Nanobody edits against an OmpA family protein

The target is an OmpA family protein from Trabulsiella odontotermitis, possibly a single domain of it.

Target sequence: NVSEIQLIGFTDAIGSRDANLRLSEARADTVRSLLIAQGIKPEMINNTMGQGVAQTAEGCGTRASQQDAGCNANSRRVDILVRGN

Starting nanobody (numbered sequentially, not by an antibody scheme): QVQLQESGGGLVQAGGSLRLSCAASGQTSLLELMGWFRQAPGKEREFVALIALISGRTYYADSVQGRFTISRDNAETTVYLQMNSLKPEDTAVYYCAAEEVTIGAGFGFTDYWGQGTQVTVSS

Modelled complex:
Amino acid sequence: NVSEIQLIGFTDAIGSRDANLRLSEARADTVRSLLIAQGIKPEMINNTMGQGVAQTAEGCGTRASQQDAGCNANSRRVDILVRGN
Amino acid sequence: QVQLQESGGGLVQAGGSLRLSCAASGQTSLLELMGWFRQAPGKEREFVALIALISGRTYYADSVQGRFTISRDNAETTVYLQMNSLKPEDTAVYYCAAEEVTIGAGFGFTDYWGQGTQVTVSS
């Protein structure tokens, strides 16, 4: 029984810090909209935020040519954290 | 698969305007975000603007806020970047990007990229 949902957006390491904060926010907002469209009540989603570059992108290449597999690809995501009662 | 085609790049004087277009084709029904990134010589590719296709909400890099406007055609999967008050530092190859959400234990993002269109702003 899910009582709270948090959505936290992330990016790979490519680009500037400020740009990646805004991109991660956009990703989190997009997932929020998808969940609401699927019937999740908005009040169940108690936090939607971007955190910029994911910890999984640490030590990853920062050039566009290195957007490929592995640490950069896995960093382009939104994590969903759920609490139940 | 999704294909992205940019158009509208070119040479313009500082203070001028350009409008870029990006048309998406193929399996476009799962796209959730579209927008623009740019890469100047010797620099990393950086975010410029995004629009959320469901909500219409827009996001801009600080460097272009107030000068650039992203918009979309409601009837087609086409986005536009209106670039006003252009400066020499806006010179870059501009890439259209689109993102598709993949659902699993969480949400991943698959990126599609255009070939890029050159924007050159002369002083």
């Amino acid at each position: 029984n899910v009582s709270e949902i948090q959505l936290i957006g992330f990016t790979d390491a490519i680009g500037s810090r400020d740009a990646n904060l805004r991109l991660s926010e956009a990703r989190a907002d997009t997932v929020r909209s998808l969940l609401i469209a699927q019937g999740i009540k908005p009040e169940m989603i108690n936090n939607t935020m971007g955190q910029g570059v994911a910890q999984t992108a640490e030590g990853c290449g920062t050039r566009a040519s290195q957007q490929d597999a592995g640490c950069n690809a896995n960093s382009r995501r939104v994590d969903i954290l759920v609490r139940g009662n | 698969q999704v294909q992205l085609q940019e158009s509208g790049g070119g040479l313009v004087q500082a203070g001028g305007s350009l409008r870029l277009s990006c048309a998406a084709s193929g399996q476009t029904s799962l796209l959730e975000l579209m927008g623009w990134f740019r890469q100047a010589p010797g620099k990393e590719r950086e975010f410029v603007a995004l629009i959320a296709l469901i909500s219409g909400r827009t996001y801009y890099a600080d460097s272009v806020q107030g000068r650039f406007t992203i918009s979309r055609d409601n009837a087609e999967t086409t986005v536009y970047l209106q670039m006003n008050s252009l400066k020499p530092e806006d010179t870059a190859v501009y890439y259209c990007a689109a993102e598709e959400v993949t659902i699993g234990a969480g949400f991943g993002f698959t990126d599609y990229w255009g070939q890029g269109t050159q924007v050159t702003v002369s002083s």

All structures and binding effects here are predictions, presumably reasonable but never measured.

1. The first candidate carried L50V, I54V and S55W in CDR2. On the target's helix, the old L50 grazed L23 and A26, I54 rested against L34, and S55 brushed S33. The modelled interaction was essentially unchanged, and the starting design remained the baseline. V50 only skimmed the target's A26 and V54 lost steady contact, while W55 lay against its S33. The larger ring may have made up for the shorter side chains.

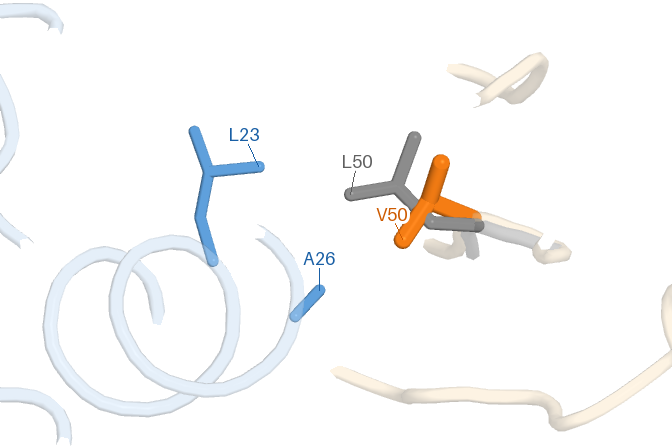
L50V beside target L23 and A26, with the old side chain in gray, the new one in orange and target residues in blue. Only one of the repeated predictions is pictured each time, with dashes for its possible hydrogen bonds; the discussion ignores those that don't recur across predictions.

2. A52L and S55F in CDR2 came with F109I in CDR3. A52 and S55 had lightly touched target T30 and S33, while F109 lay among target R27, V31, R76, R77 and V78, its backbone hydrogen-bonded to that of R76. This candidate was predicted to bind worse. L52 and F55 made fuller contact with the helix, but I109 kept only R27 and R76 and lost the backbone bond. Isoleucine may be too short to bridge helix and strand, though L52 could also have contributed.

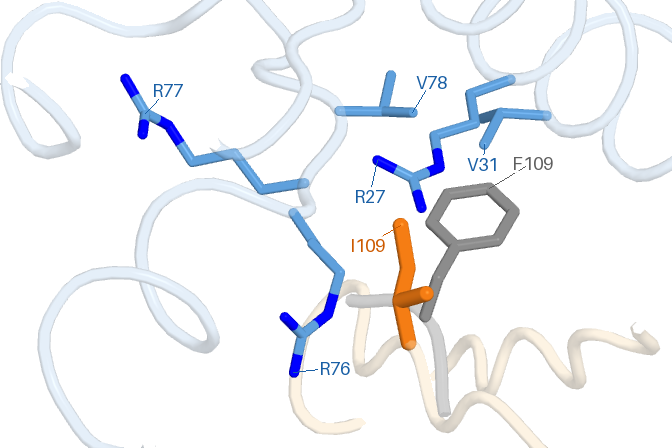
F109I with target R27, V31, R76, R77 and V78.

3. I54L and the CDR3 edit V101G replaced two residues that both leaned on target L34. The candidate ranked worse. L54 touched target S33 instead, G101 had no lasting contact, and binder F109 came off target V31. Uncovering the hydrophobic L34 from both sides was a plausible cost, as was the extra flexibility of glycine.

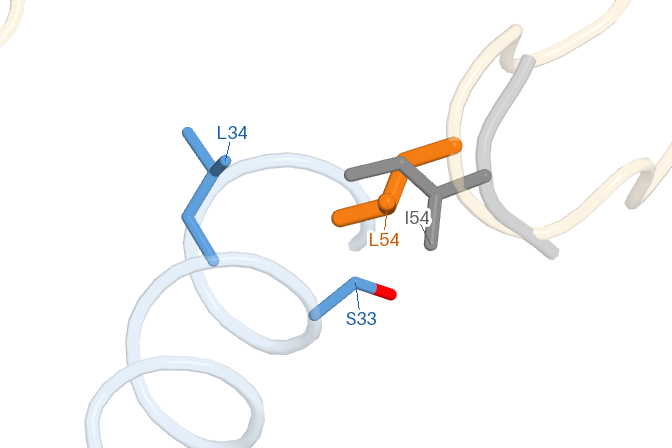
I54L near target S33 and L34.

4. L33I changed a CDR1 residue seated against target A26, R27 and T30. The modelled interaction got stronger, and this became the baseline. I33 kept the same partners, but other binder residues shifted: S55 gained a hydrogen bond to target D29, Y59 left D29 and reached R22, and I54 added contact with S33. Isoleucine branches closer to the backbone than leucine, which may have seated the loops better on the helix.

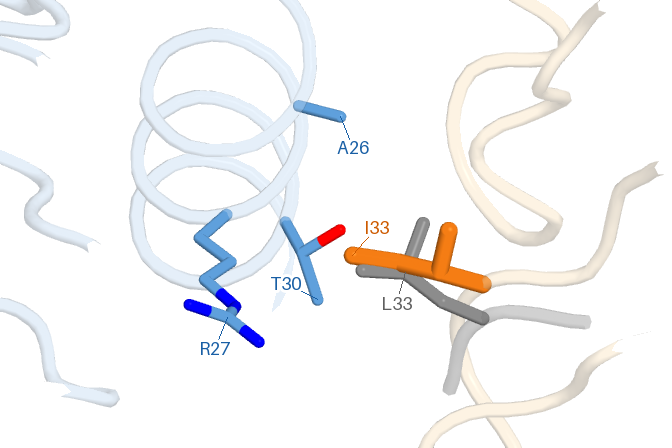
L33I against target A26, R27 and T30.

5. I33F was paired with D111N in CDR3. I33 sat on target A26, R27 and T30, and D111 formed a salt bridge with R27. By the model, the candidate was far less likely to bind. It could not be placed reliably on the target, so there were no contacts to interpret. A ring may have been too bulky at position 33, but the loss of charge at 111 was not tested separately.

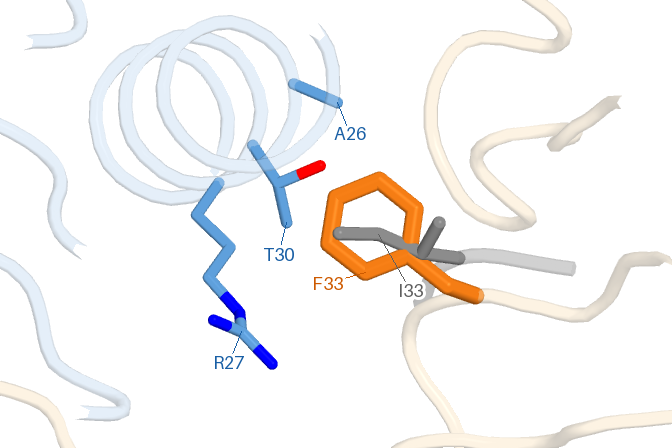
I33F with target A26, R27 and T30.

6. G106S added a small polar side chain at a CDR3 position with no consistent target contact. The ranking hardly moved, and the baseline stayed. S106 just reached target R77, V78 and D79, suggesting an edge position with room for serine but little for it to grip.

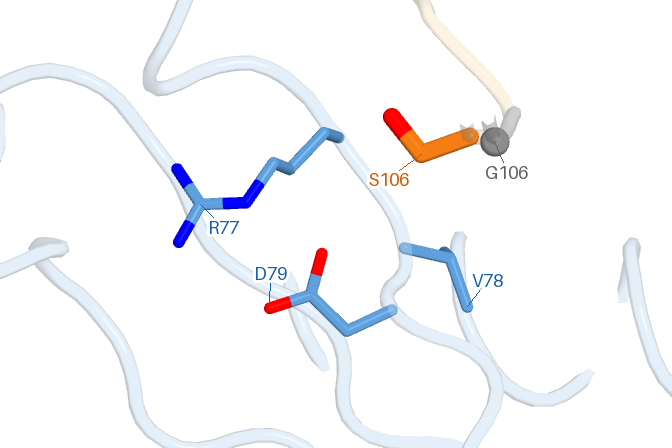
G106S beside target R77, V78 and D79.

7. I33Y and the CDR3 edit E99L both affected neighbors of target R27: I33 lay against it and against A26 and T30, while E99 made a salt bridge to it. Predicted binding was much worse, and no trustworthy complex emerged. An aromatic ring at 33 may again have crowded the helix, and leucine could not offset the arginine's charge. Either edit could have been responsible.

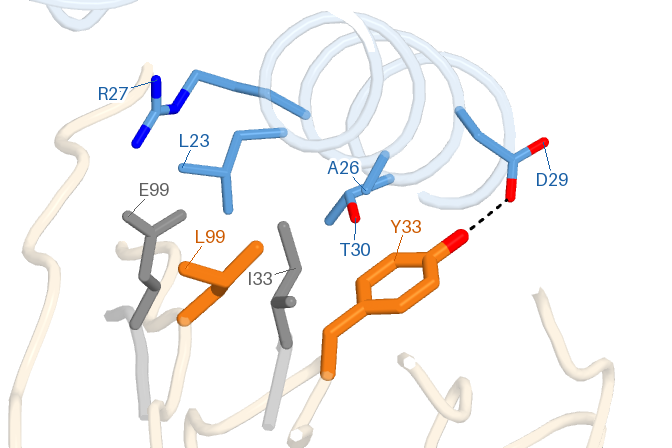
I33Y and E99L with target L23, A26, R27, D29 and T30.

8. E32R in CDR1 joined I54D and Y59W in CDR2. On the target, E32 touched T30, I54 touched S33 and L34, and Y59 covered R22, E25 and A26. The candidate was superior by the score, and all three edits entered the baseline. R32 stayed on T30 and D54 kept only S33, while W59 extended to D29 and hydrogen-bonded to E25. Binder L50 also settled against target R22, and E99 against L23. Tryptophan's broad ring and NH donor plausibly suited this acidic stretch, but no edit was tested alone.

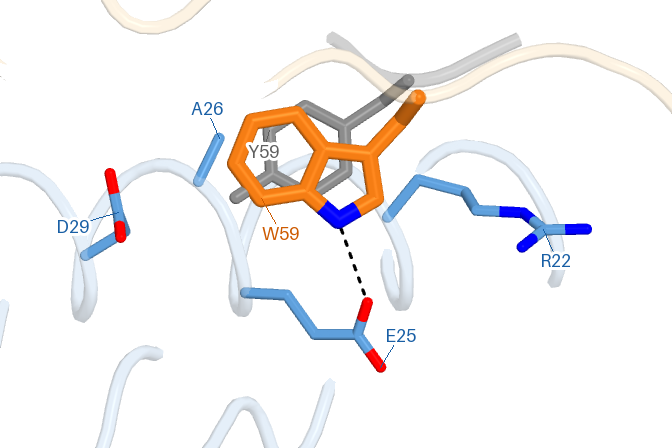
Y59W over target R22, E25, A26 and D29.

9. L50Q and A52V both altered CDR2, where L50 rested on target R22 and L23, and A52 skimmed D29 and T30. The modelled interaction became much weaker. Q50 traded close packing for a hydrogen bond to the backbone of R22, and V52 pressed against A26, D29 and T30. Binder R57 and W59 both lost their packing against target D29. A polar group in a greasy spot, extra bulk at 52, or both could explain the drop.

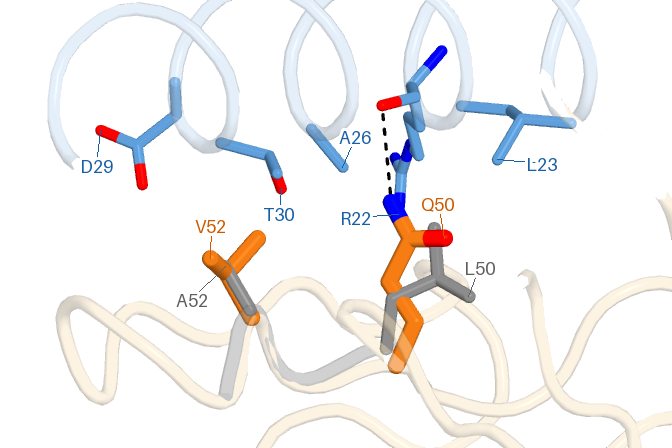
L50Q and A52V with target R22, L23, A26, D29 and T30.

10. F107Y added a hydroxyl to a CDR3 ring that lay against target V31, L34 and I80, with its backbone hydrogen-bonded to that of V78. The candidate was predicted to bind about as well as the baseline and was not kept. Y107 reproduced those contacts, so the hydroxyl apparently fitted without adding anything useful.

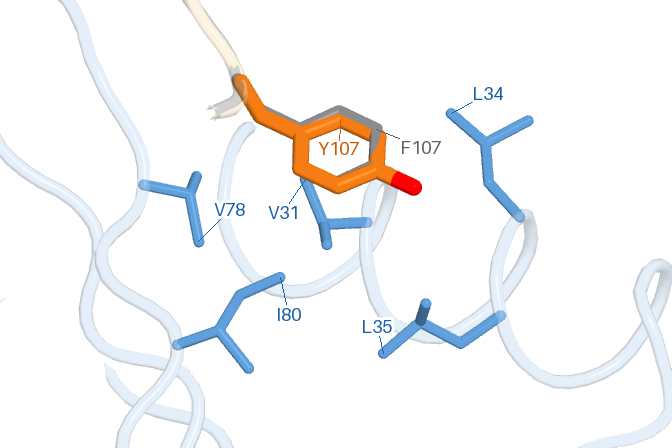
F107Y among target V31, L34, L35, V78 and I80.

11. F107Y returned alongside D111P. F107 occupied the target's V31, L34 and I80 patch, and D111 was paired with target R27. This candidate ranked better, and both edits were carried forward. Y107 behaved as before, P111 gave up the salt bridge and nestled against target Q67 and R76, and binder F109 gained contact with target T30 and V31. Since F107Y alone had been neutral, the gain probably came from proline, alone or with the tyrosine, perhaps by stiffening CDR3 in a useful shape.

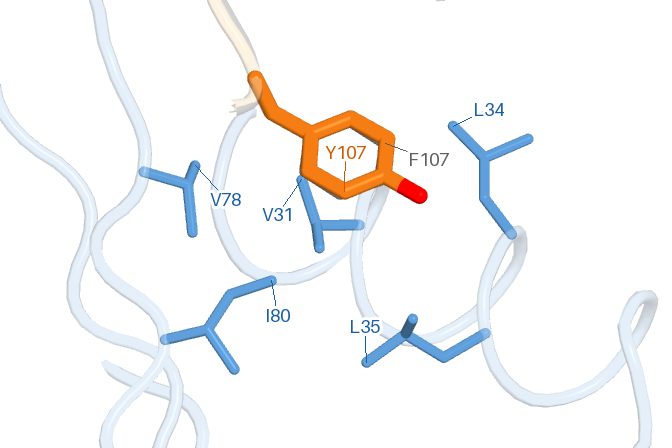
F107Y with target V31, L34, L35, V78 and I80 around it.

12. The next edits were L50P and F109L. L50 lay on target R22 and L23, while F109 spanned target R27, T30, V31, R76 and V78 and hydrogen-bonded to R76 through its backbone. The result was far inferior by the score, and the model settled on no dependable binding position. Proline may have distorted the strand leading into CDR2, and leucine may have underfilled the space left by the ring.

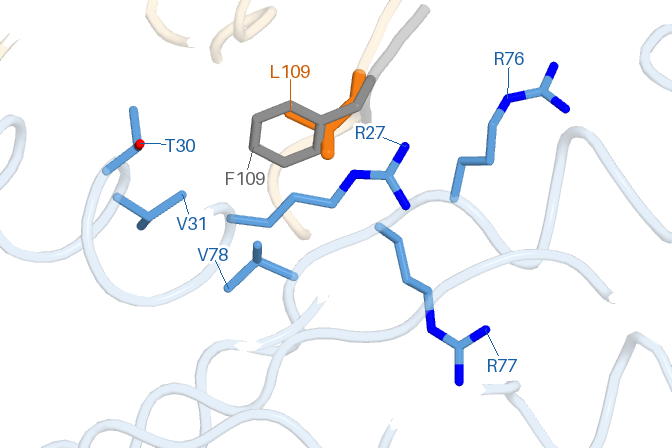
F109L with target R27, T30, V31, R76, R77 and V78.

13. I33M and L50Y replaced aliphatic residues facing the target helix, I33 at A26 and R27, and L50 at R22 and L23. The candidate ranked much worse. M33 added target T30, but Y50 kept only L23. The hydrogen bonds from binder S55 to target D29 and from W59 to E25 disappeared, and binder D62 sat near the like-charged target D18. Despite a new salt bridge from binder R57 to D29, the bulkier or longer side chains seem to have unsettled CDR2.

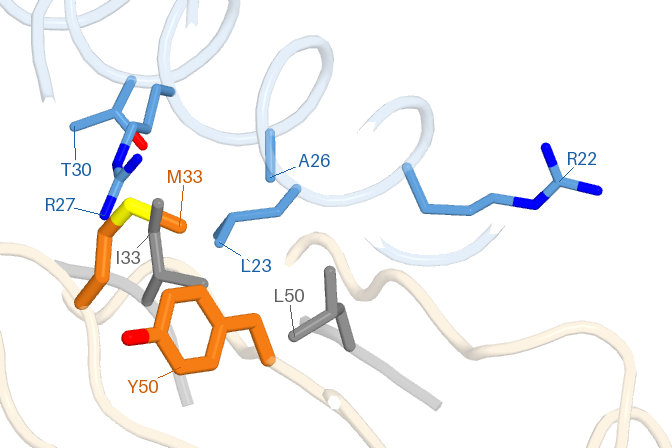
I33M and L50Y with target R22, L23, A26, R27 and T30.

14. W59Y restored the original tyrosine, and G108Y added a ring to CDR3. W59 had covered target E25, A26 and D29 with a hydrogen bond to E25, whereas G108 only brushed R76 and R77. The modelled interaction held level, so the baseline stood. Y59 lay on target R22, E25 and A26 without that bond, and Y108 met N74 and R77. A gain may have offset a loss, or neither edit may have mattered much.

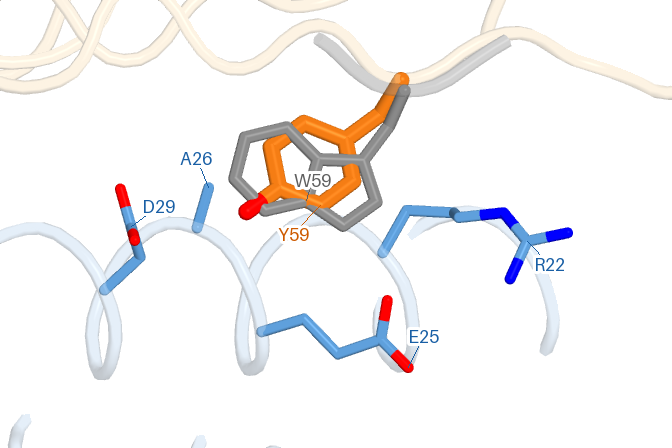
W59Y over target R22, E25, A26 and D29.

15. A52Y was combined with Y107I. A52 grazed target D29 and T30, and Y107 covered V31, L34 and I80 while pairing with the backbone of V78. The model judged binding far less likely and produced no reliable arrangement of the two proteins. Tyrosine probably needed more room than position 52 offered, and isoleucine may have covered the hydrophobic patch less well than a ring.

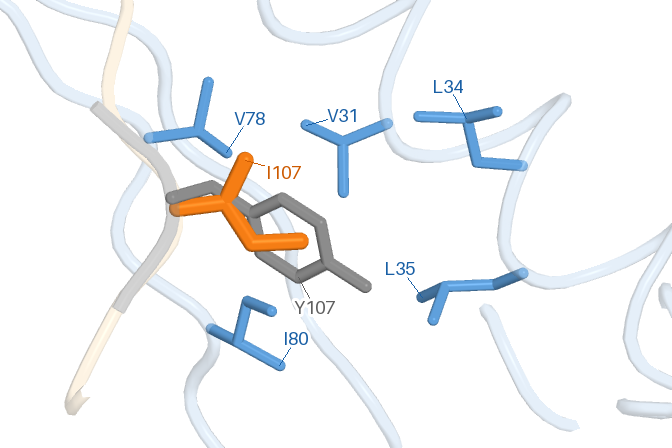
Y107I with target V31, L34, L35, V78 and I80.

16. L50E, E99Q and G108D redistributed the binder's negative charge. On the target, L50 touched R22 and L23, E99 touched L23 and formed a salt bridge with R27, and G108 skimmed R76 and R77. This candidate was predicted to bind much worse. E50 hydrogen-bonded to the backbone of L23, Q99 kept L23 but held R27 by a neutral hydrogen bond, and D108 made no salt bridge with the nearby arginines. Burying a charge at 50 and losing the ion pair at 99 were both plausible costs.

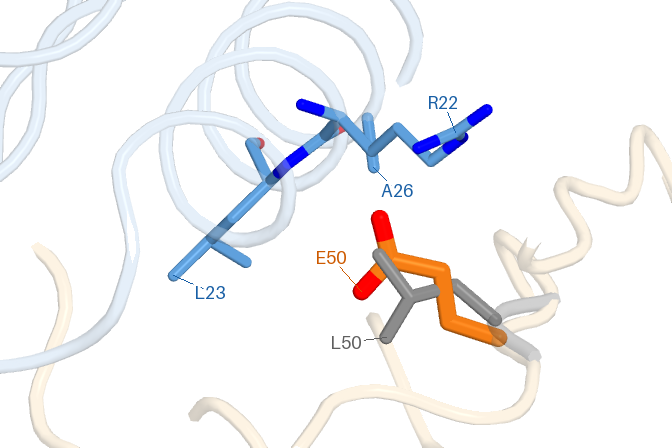
L50E beside target R22, L23 and A26.

17. A52W alone enlarged the alanine that lightly touched target D29 and T30. The modelled interaction weakened sharply. W52 lay against target A26 and D29 and hydrogen-bonded to T30, but binder L50 came off target R22 and L23, and I33 came off R27. The ring seems to have acted as a wedge, making its own contacts while lifting its neighbors from the helix. This matched the poorer ranking of every earlier candidate with a larger residue here.

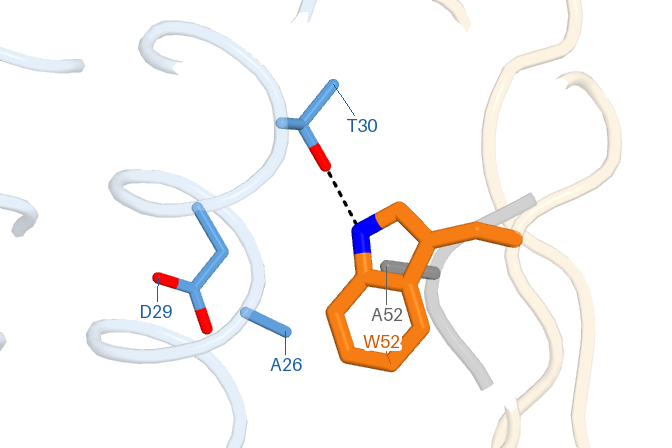
A52W against target A26, D29 and T30.

18. F109W enlarged the ring lodged among target R27, T30, V31, R76 and V78. The candidate was inferior to the baseline by the score. W109 reached target R77 but lost V31 and the backbone-to-backbone bond with R76. Binder Y107 also lost its backbone bond to target V78, and P111 left R76. Tryptophan was probably too large to let CDR3 lie flush along the target's strand.

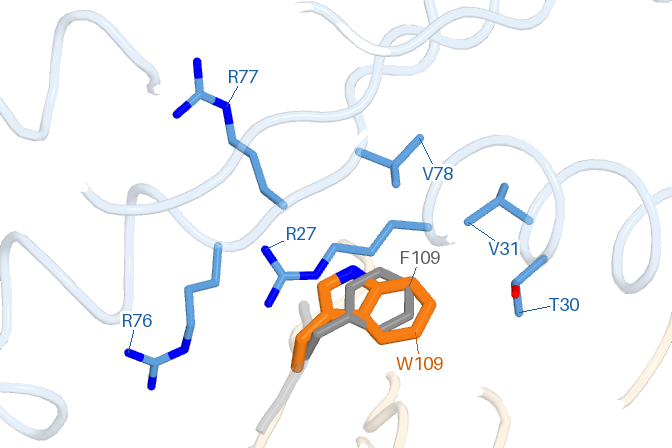
F109W with target R27, T30, V31, R76, R77 and V78.

19. A52L, W59Y and G108I were made together. On the target, A52 skimmed D29 and T30, W59 covered E25, A26 and D29, and G108 brushed R76 and R77. The candidate ranked worse. L52 pressed on target A26 and D29, Y59 hydrogen-bonded to D29 instead of E25, and I108 made only glancing contacts. Binder R57 gained salt bridges to target E25 and D29, but L50 left R22, D54 left S33, and S55 lost its bond to D29. Crowding at 52 was the likeliest cause, given A52W, though it was not isolated here.

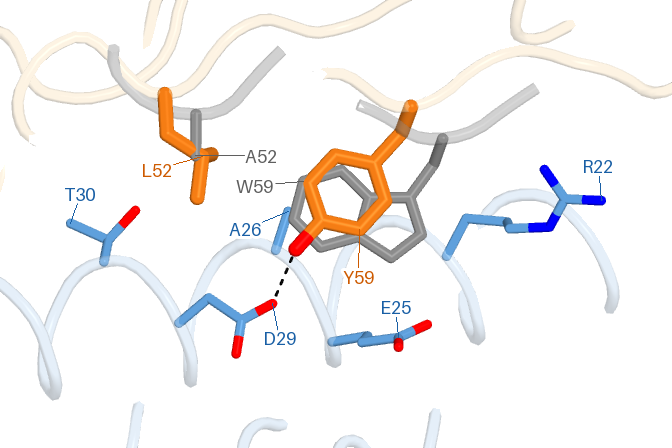
W59Y and A52L with target R22, E25, A26, D29 and T30.

The best design overall was candidate 11, carrying E32R, L33I, I54D, Y59W, F107Y and D111P. It was predicted to bind far better than the starting nanobody, with a confidently modelled interface.

Its sequence: QVQLQESGGGLVQAGGSLRLSCAASGQTSLLRIMGWFRQAPGKEREFVALIALDSGRTWYADSVQGRFTISRDNAETTVYLQMNSLKPEDTAVYYCAAEEVTIGAGYGFTPYWGQGTQVTVSS

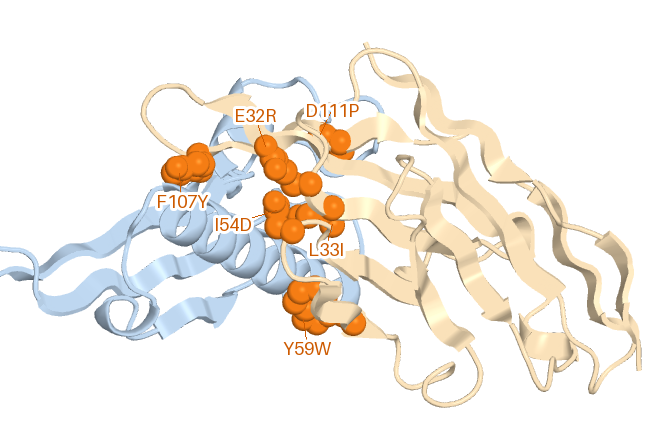
The whole final complex, with the target in pale blue, the binder in pale orange and side chains that differ from the start as orange spheres.

Against this target, the predictions favored compact side chains along the helix: isoleucine at binder position 33 over target A26 and R27, an aliphatic residue such as leucine at 50 over R22 and L23, and alanine at 52. Tryptophan or tyrosine at 59 covered target E25 and A26. In CDR3, they favored phenylalanine or tyrosine at 107 on target V31, L34 and I80, and phenylalanine at 109 between helix and strand, with backbone bonds to target V78 and R76. The best design also kept E99 paired with target R27 and V101 on L34, and used proline at 111 against Q67 and R76.

The clearest things to avoid, by the model, were tryptophan at 52 or 109, each of which gained contacts at its neighbors' expense. Other enlargements at 52, rings or methionine at 33, polar residues, tyrosine or proline at 50, and aliphatic replacements at 107 or 109 also ranked worse, though only in combination with other edits.